Designing an antibody Fv against a DUF2007 domain-containing protein

The target is a DUF2007 domain-containing protein from Bacillota, possibly a single domain of it: MNYCENCYHLTNQERCPYCHSAALREVHDDDYCFLITQSAIWCEAIKETLEQHHIVYECIQEMGSGLSLKVGPYLENYHFYVPYHQYAQAQELMKRFEDSQ

The starting Fv, numbered sequentially along each chain: VH: EVQLQESGPSLVKPSQTLSLTCSVTGDSVTSGSGSWIRKFPGNKLEYMGYISSGGSTYYHPSLKSRISITRDTSKNQYYLQLNSVTTEDTATYYCARSLFKYWGQGTSVTVSS VL: DIVLTQSPATLSVTPGDSVSLSCRASQSVSDLLHWYQQKSHESPRLLIKYASTLESGIPSRFSGSGSGTDFTLSINSVETEDFGMYFCQQLLSLPLTFGGGTKLEIK

All structures and binding effects here are predicted by computation, not measured.

Q: What does heavy-chain p.Ser56Arg, in CDR-H2, do to the starting design?

A: The modelled interface deteriorates sharply. Ser56 hydrogen-bonds to the backbone of target Tyr74 and rests against Glu76, whereas arginine leaves no reliable binding pose. Its charge might suit the glutamate, but its length probably does not fit. The starting design remains the template, the best so far, on which each step builds.

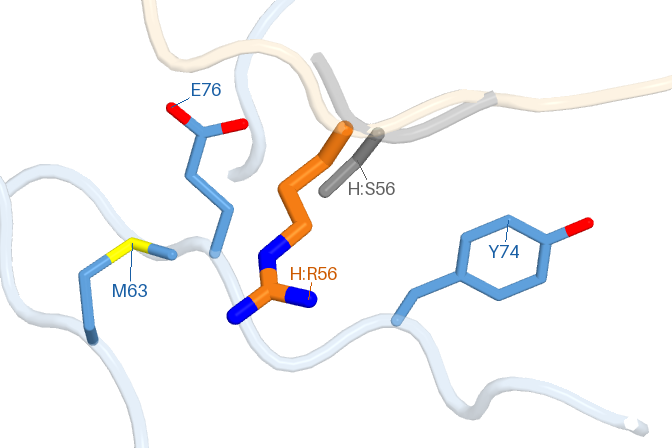
Heavy-chain p.Ser56Arg, with the old side chain gray, the new one orange, and target Met63, Tyr74 and Glu76 blue. Here and below, any dashes link polar atoms that lie close in one sampled model; the text follows the consensus of the predictions, so the two can differ.

Q: What happens when heavy-chain p.Ser52Ala and p.Leu99Lys are combined?

A: Predicted binding is greatly reduced. In the template, Ser52 in CDR-H2 hydrogen-bonds to target Glu76, and Leu99 in CDR-H3 lies against Glu44 and Ala45. The variant cannot be placed with confidence. The lost hydroxyl or a charge in place of leucine could be responsible, and both substitutions are dropped.

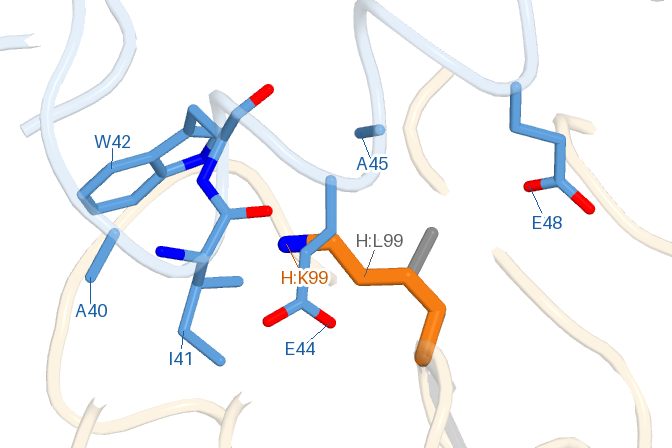
Heavy-chain p.Leu99Lys, laid onto the template's pose, near target Glu44 and Ala45.

Q: How does heavy-chain p.Gly54Ser, in CDR-H2, fare?

A: It is predicted to be tolerated, with no clear gain. Glycine only grazes target Gln61, Glu76 and Tyr78. Serine hydrogen-bonds to Glu76, but light-chain Asp31 loses its packing against target Arg96, which may offset that. The template stays.

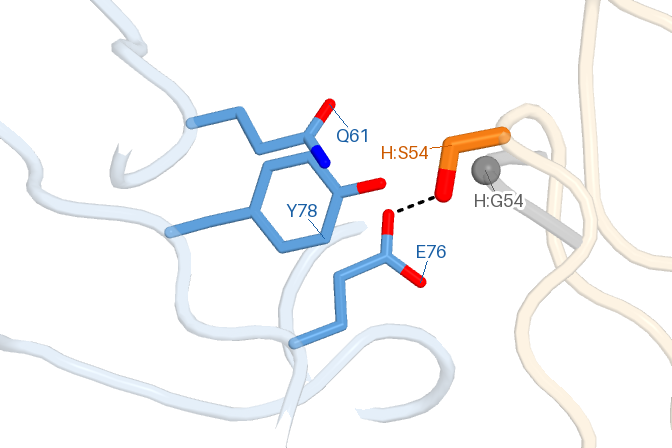
Heavy-chain p.Gly54Ser beside target Gln61, Glu76 and Tyr78.

Q: What is the effect of light-chain p.Leu32Phe, in CDR-L1?

A: The substitution is predicted to be severely damaging and is discarded. Leu32 nestles against target Arg96 and Phe97, and with phenylalanine no dependable pose emerges. Both side chains are hydrophobic, so the rigid ring is probably the wrong size or shape.

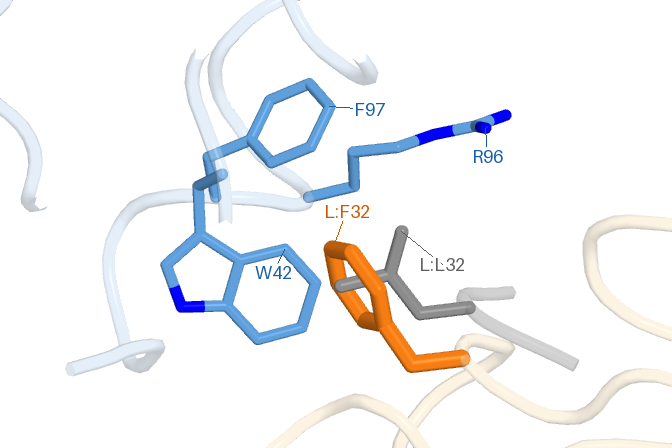
Light-chain p.Leu32Phe with target Trp42, Arg96 and Phe97.

Q: What follows from heavy-chain p.Ser33Lys, in CDR-H1?

A: Predicted binding is reduced by a wide margin. Ser33 hydrogen-bonds to target Glu44 through both backbone and side chain. Lysine could in principle pair with that glutamate, yet the complex becomes uncertain, suggesting too little room for a long side chain. Serine stays.

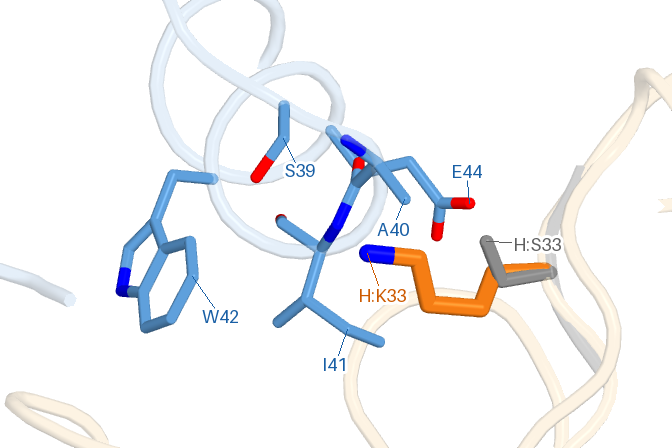
Heavy-chain p.Ser33Lys, laid onto the template's pose, near target Ala40, Ile41 and Glu44.

Q: Does heavy-chain p.Gly55Arg, in CDR-H2, make a difference?

A: Predicted binding is essentially unchanged. Glycine just brushes target Glu76, and arginine makes no lasting contact, so it probably points into solvent. It is not carried forward.

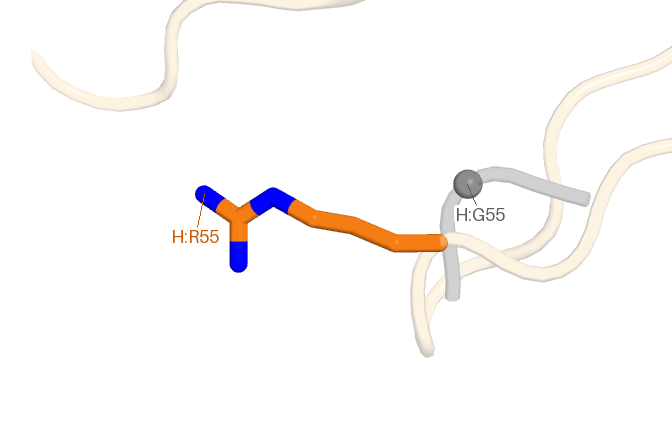
Heavy-chain p.Gly55Arg, with no target residue near enough to draw.

Q: What does heavy-chain p.Ser98Tyr do in CDR-H3?

A: The modelled interface deteriorates badly. Ser98 hardly reaches target Glu44, yet tyrosine leaves no credible pose. So faint a contact does not explain the loss, though a bulky residue may distort this short loop. The template is kept.

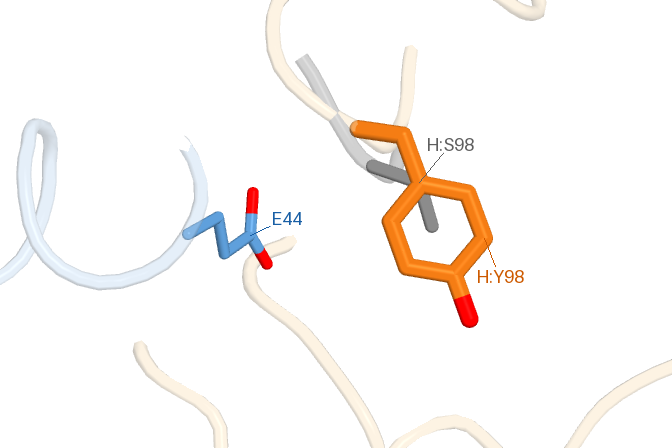
Heavy-chain p.Ser98Tyr near target Glu44.

Q: How does light-chain p.Leu92His, in CDR-L3, affect the design?

A: The modelled interface improves. Leucine packs against target Asp99 and Ser100, with a backbone-to-backbone hydrogen bond to Gln101. Histidine keeps the Asp99 and Gln101 contacts, and its backbone now hydrogen-bonds to Ser100. A compact polar ring plausibly suits this acidic, polar tail better. The variant becomes the template.

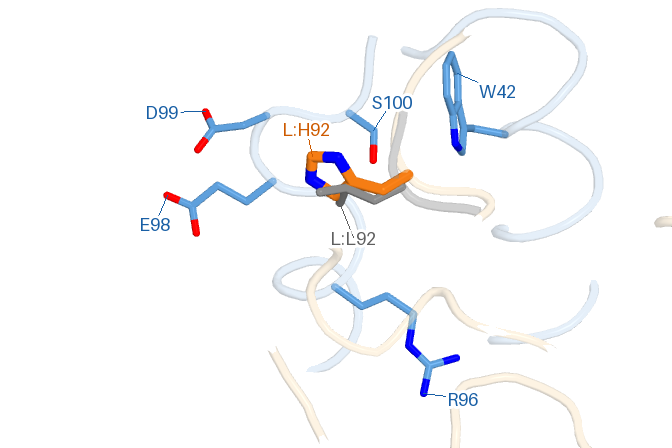
Light-chain p.Leu92His among target Glu98, Asp99 and Ser100.

Q: What comes of pairing heavy-chain p.Ser33Glu with light-chain p.Tyr50Phe?

A: The pair is predicted to be damaging. Glu33 touches target Ile41, but gives up serine's hydrogen bonds to Glu44 and brings like charges together. In CDR-L2, Phe50 keeps tyrosine's packing on target Ala45 and Arg96 and leans on Glu48, but cannot hydrogen-bond to it. Either change could explain the result, and neither is retained.

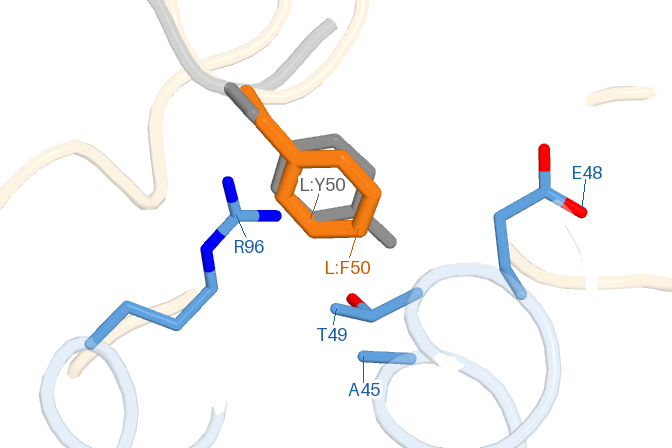
Light-chain p.Tyr50Phe with target Ala45, Glu48 and Arg96.

Q: What about heavy-chain p.Tyr50Phe together with light-chain p.Leu94Tyr?

A: Predicted binding is reduced, so the template stands. Heavy-chain residue 50, in CDR-H2, lies against target Ile41 either way. In CDR-L3, Tyr94 preserves leucine's Trp42 packing and backbone bond to Gln101, and also reaches Ile41. Heavy-chain Ser56, however, loses its packing on target Glu76. The larger ring may shift the fit, but this step cannot separate the substitutions.

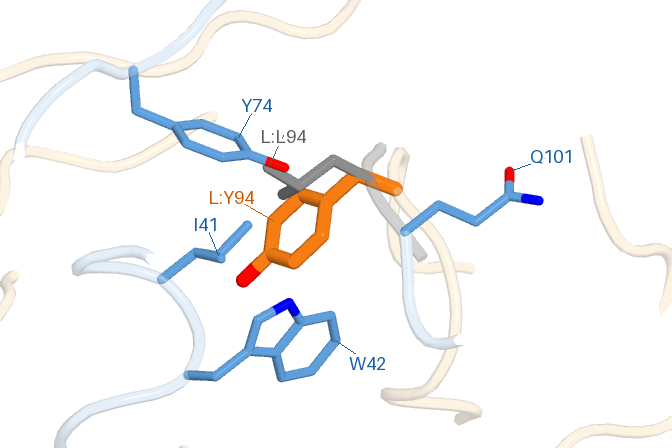
Light-chain p.Leu94Tyr with target Ile41, Trp42 and Gln101.

Q: What does light-chain p.Ser30Thr change in CDR-L1?

A: Predicted binding is improved. Like serine, threonine packs on target Arg96 and hydrogen-bonds to its backbone. The differences lie in CDR-L3: light-chain His92 trades its backbone bond to target Gln101 for a hydrogen bond to the Glu98 backbone, while light-chain Leu94 and Leu96 gain packing on target Gln101 and Ile41, respectively. The added methyl may subtly reseat the light chain. Thr30 joins the template.

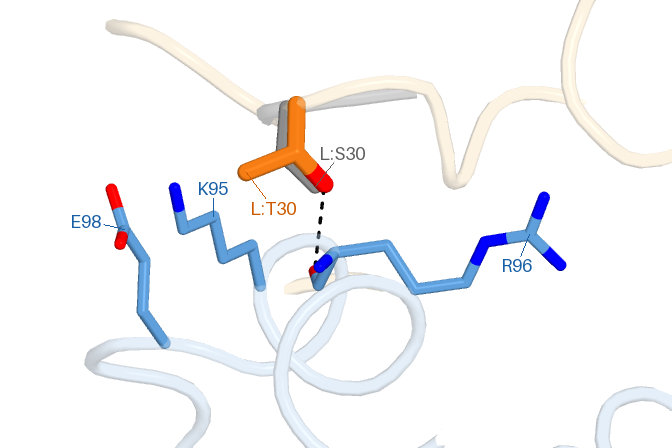
Light-chain p.Ser30Thr beside target Lys95, Arg96 and Glu98.

Q: How do light-chain p.Leu91Pro and p.Ser93Pro fare together in CDR-L3?

A: The modelled interface deteriorates drastically. The Leu91 backbone hydrogen-bonds to target Trp42, while Ser93 only skims Trp42, Asp99 and Gln101. With both prolines, no trustworthy pose is found. Proline restricts the backbone, so either could bend the loop out of register. Both are discarded.

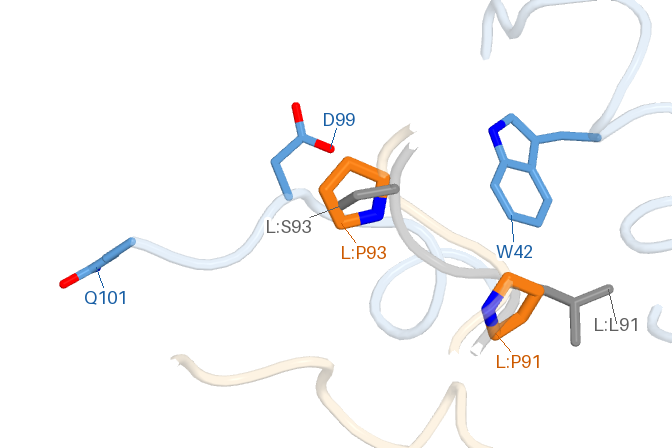
Light-chain p.Leu91Pro and p.Ser93Pro near target Trp42, Asp99 and Gln101.

Q: What happens when heavy-chain p.Ser98Arg accompanies light-chain p.Leu32Phe?

A: The combination is predicted to be highly damaging and is dropped. The template has Ser98 grazing target Glu44 and Leu32 against Arg96 and Phe97, but the variant has no convincing pose. Phe32 alone had this effect earlier, so the step says little about Arg98.

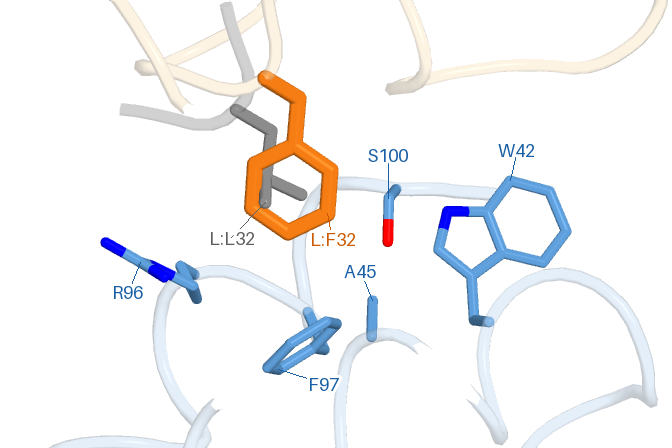
Light-chain p.Leu32Phe with target Trp42, Arg96 and Phe97.

Q: What is the result of heavy-chain p.Gly54His?

A: Predicted binding stays about level. In this template, the glycine backbone hydrogen-bonds to target Glu76. Histidine instead packs against Gln61, Glu76 and Tyr78 and hydrogen-bonds to Gln61 and Tyr78, while heavy-chain Ser53 loses its own bond to Tyr78. As with serine here, gains and losses seem to cancel. Glycine stays.

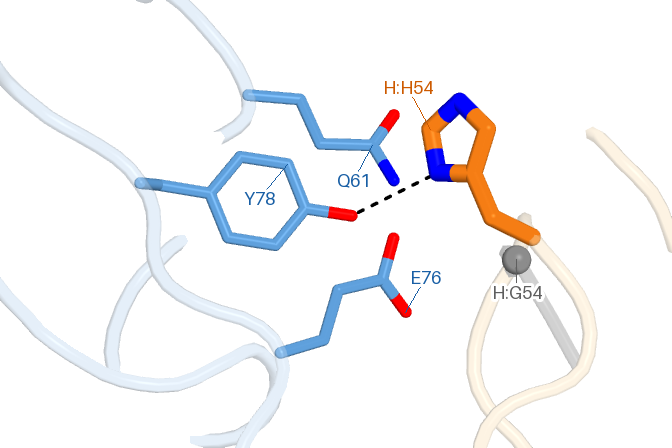
Heavy-chain p.Gly54His among target Gln61, Glu76 and Tyr78.

Q: How does light-chain p.Leu91Val perform?

A: The modelled interface deteriorates, and leucine is kept. The backbone hydrogen bond to target Trp42 survives, so the contacts offer no explanation. Leucine's side chain may support the loop from within the Fv.

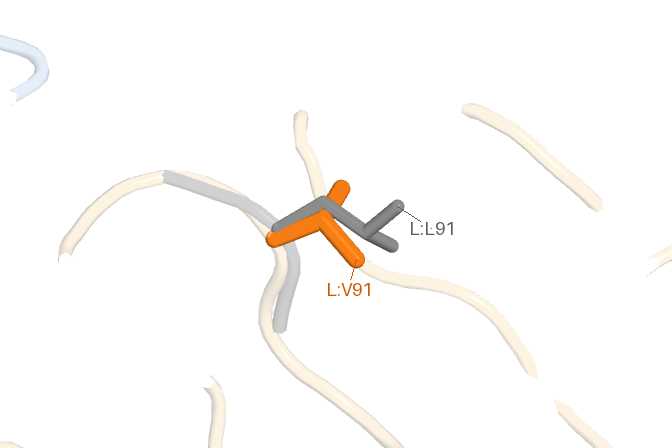
Light-chain p.Leu91Val, with no target residue close enough to show.

Q: What does light-chain p.His92Tyr do?

A: Predicted binding is reduced. Tyrosine keeps histidine's hydrogen bonds to target Glu98 and Ser100 and restores the backbone bond to Gln101. Its packing moves from Asp99 to Ser100, however, and light-chain Leu96 leaves target Ile41. The larger ring probably seats less well despite its hydrogen bonds. His92 remains.

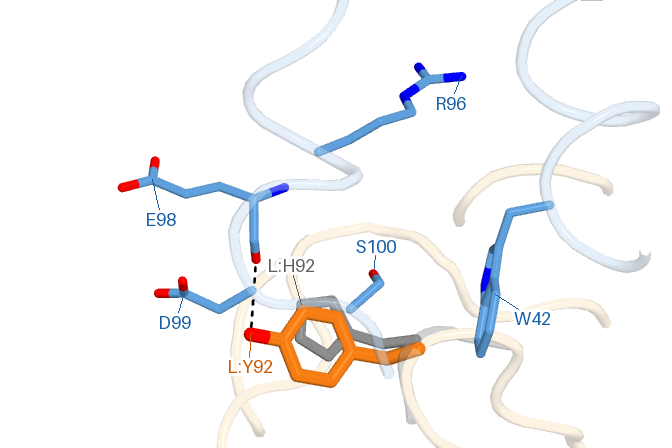
Light-chain p.His92Tyr among target Glu98, Asp99 and Ser100.

Q: What follows when heavy-chain p.Ser33Gly is combined with light-chain p.Ser93Thr?

A: The pair is predicted to be advantageous. In this template Ser33 bonds to target Glu44 only through its backbone, as glycine also does. Thr93, like serine, only brushes Trp42 and Gln101, and no longer reaches Asp99. Heavy-chain Tyr50, Ser56 and Tyr58 now gather on target Leu75. Meanwhile heavy-chain Ser53 loses its Tyr78 bond, heavy-chain Ser56 its Glu76 packing, and light-chain Leu96 its Ile41 contact. Covering the hydrophobic Leu75 may outweigh those losses, though neither substitution can be credited alone. Both enter the template.

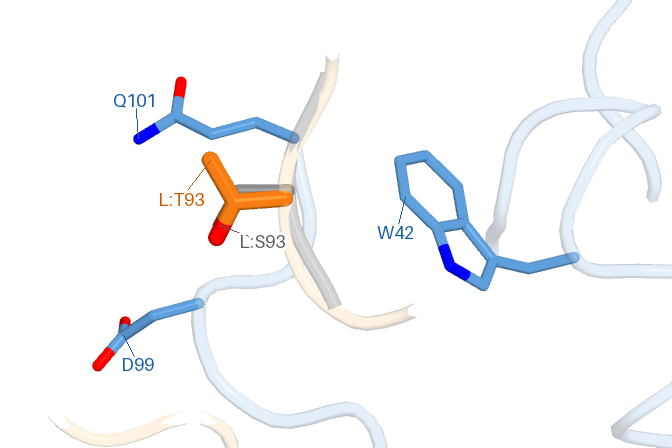
Light-chain p.Ser93Thr near target Trp42, Asp99 and Gln101.

Q: What is the effect of light-chain p.Leu32Val?

A: It is predicted to be damaging and is not kept. Leucine touches target Arg96 and Phe97, while the shorter valine reaches only Arg96. Taken with the phenylalanine result, this suggests a space closely matched to leucine.

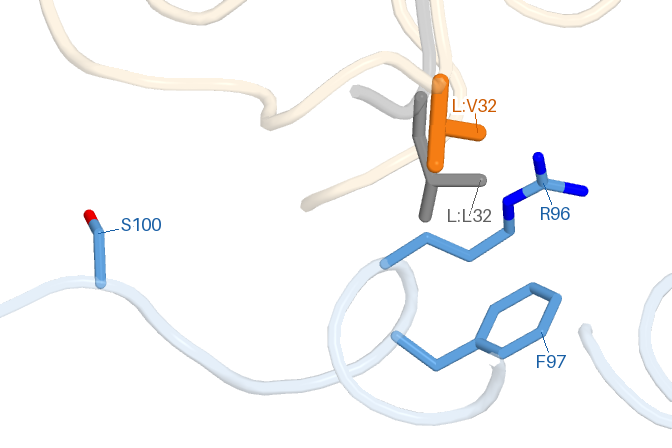
Light-chain p.Leu32Val with target Arg96, Phe97 and Ser100.

The best design overall carries heavy-chain p.Ser33Gly and light-chain p.Ser30Thr, p.Leu92His and p.Ser93Thr. Its interface is confidently modelled, and predicted binding is greatly improved over the start. Its sequence is: VH: EVQLQESGPSLVKPSQTLSLTCSVTGDSVTSGGGSWIRKFPGNKLEYMGYISSGGSTYYHPSLKSRISITRDTSKNQYYLQLNSVTTEDTATYYCARSLFKYWGQGTSVTVSS VL: DIVLTQSPATLSVTPGDSVSLSCRASQSVTDLLHWYQQKSHESPRLLIKYASTLESGIPSRFSGSGSGTDFTLSINSVETEDFGMYFCQQLHTLPLTFGGGTKLEIK

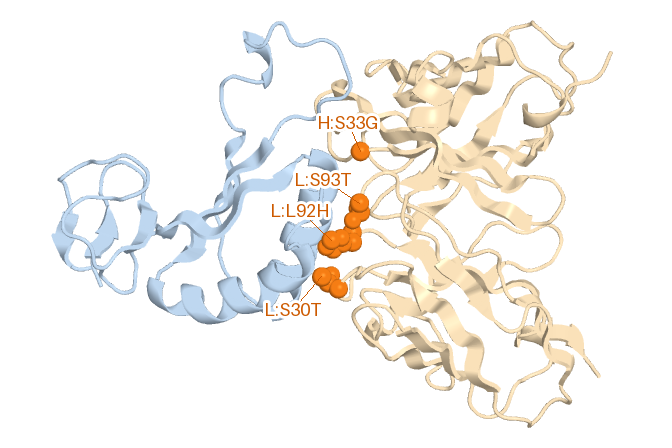
The whole final complex, with the target pale blue, the binder pale orange, and side chains that differ from the start as orange spheres.

Against the target's helices, the predictions favor well-fitted hydrophobic side chains flanked by polar partners. Light-chain Leu32 fits against target Arg96 and Phe97, light-chain Leu94 against Ile41 and Trp42, and heavy-chain Leu99 against Glu44 and Ala45. Target Arg96 also takes a salt bridge from light-chain Asp31 and a backbone-directed hydrogen bond from Thr30, while target Glu48 pairs with light-chain Lys49 and the Tyr50 hydroxyl. Heavy-chain position 33 does best when tiny, its backbone bonding to target Glu44.

On the target's loops, the predictions favor heavy-chain Tyr50 and Tyr58 over Leu75, and small hydroxyl side chains at heavy-chain 52 and 56 for Glu76. The tail from target Glu98 to Gln101 prefers histidine at light-chain 92, within a CDR-L3 that keeps Leu91 and its backbone bond to target Trp42.

The predictions argue against long or bulky residues at heavy-chain 33, 56 and 98, resizing light-chain Leu32, and prolines at light-chain 91 and 93 together. Substitutions tried at heavy-chain 54 and 55 bring no predicted gain, and a positive charge near a target glutamate is not enough without a fit in shape.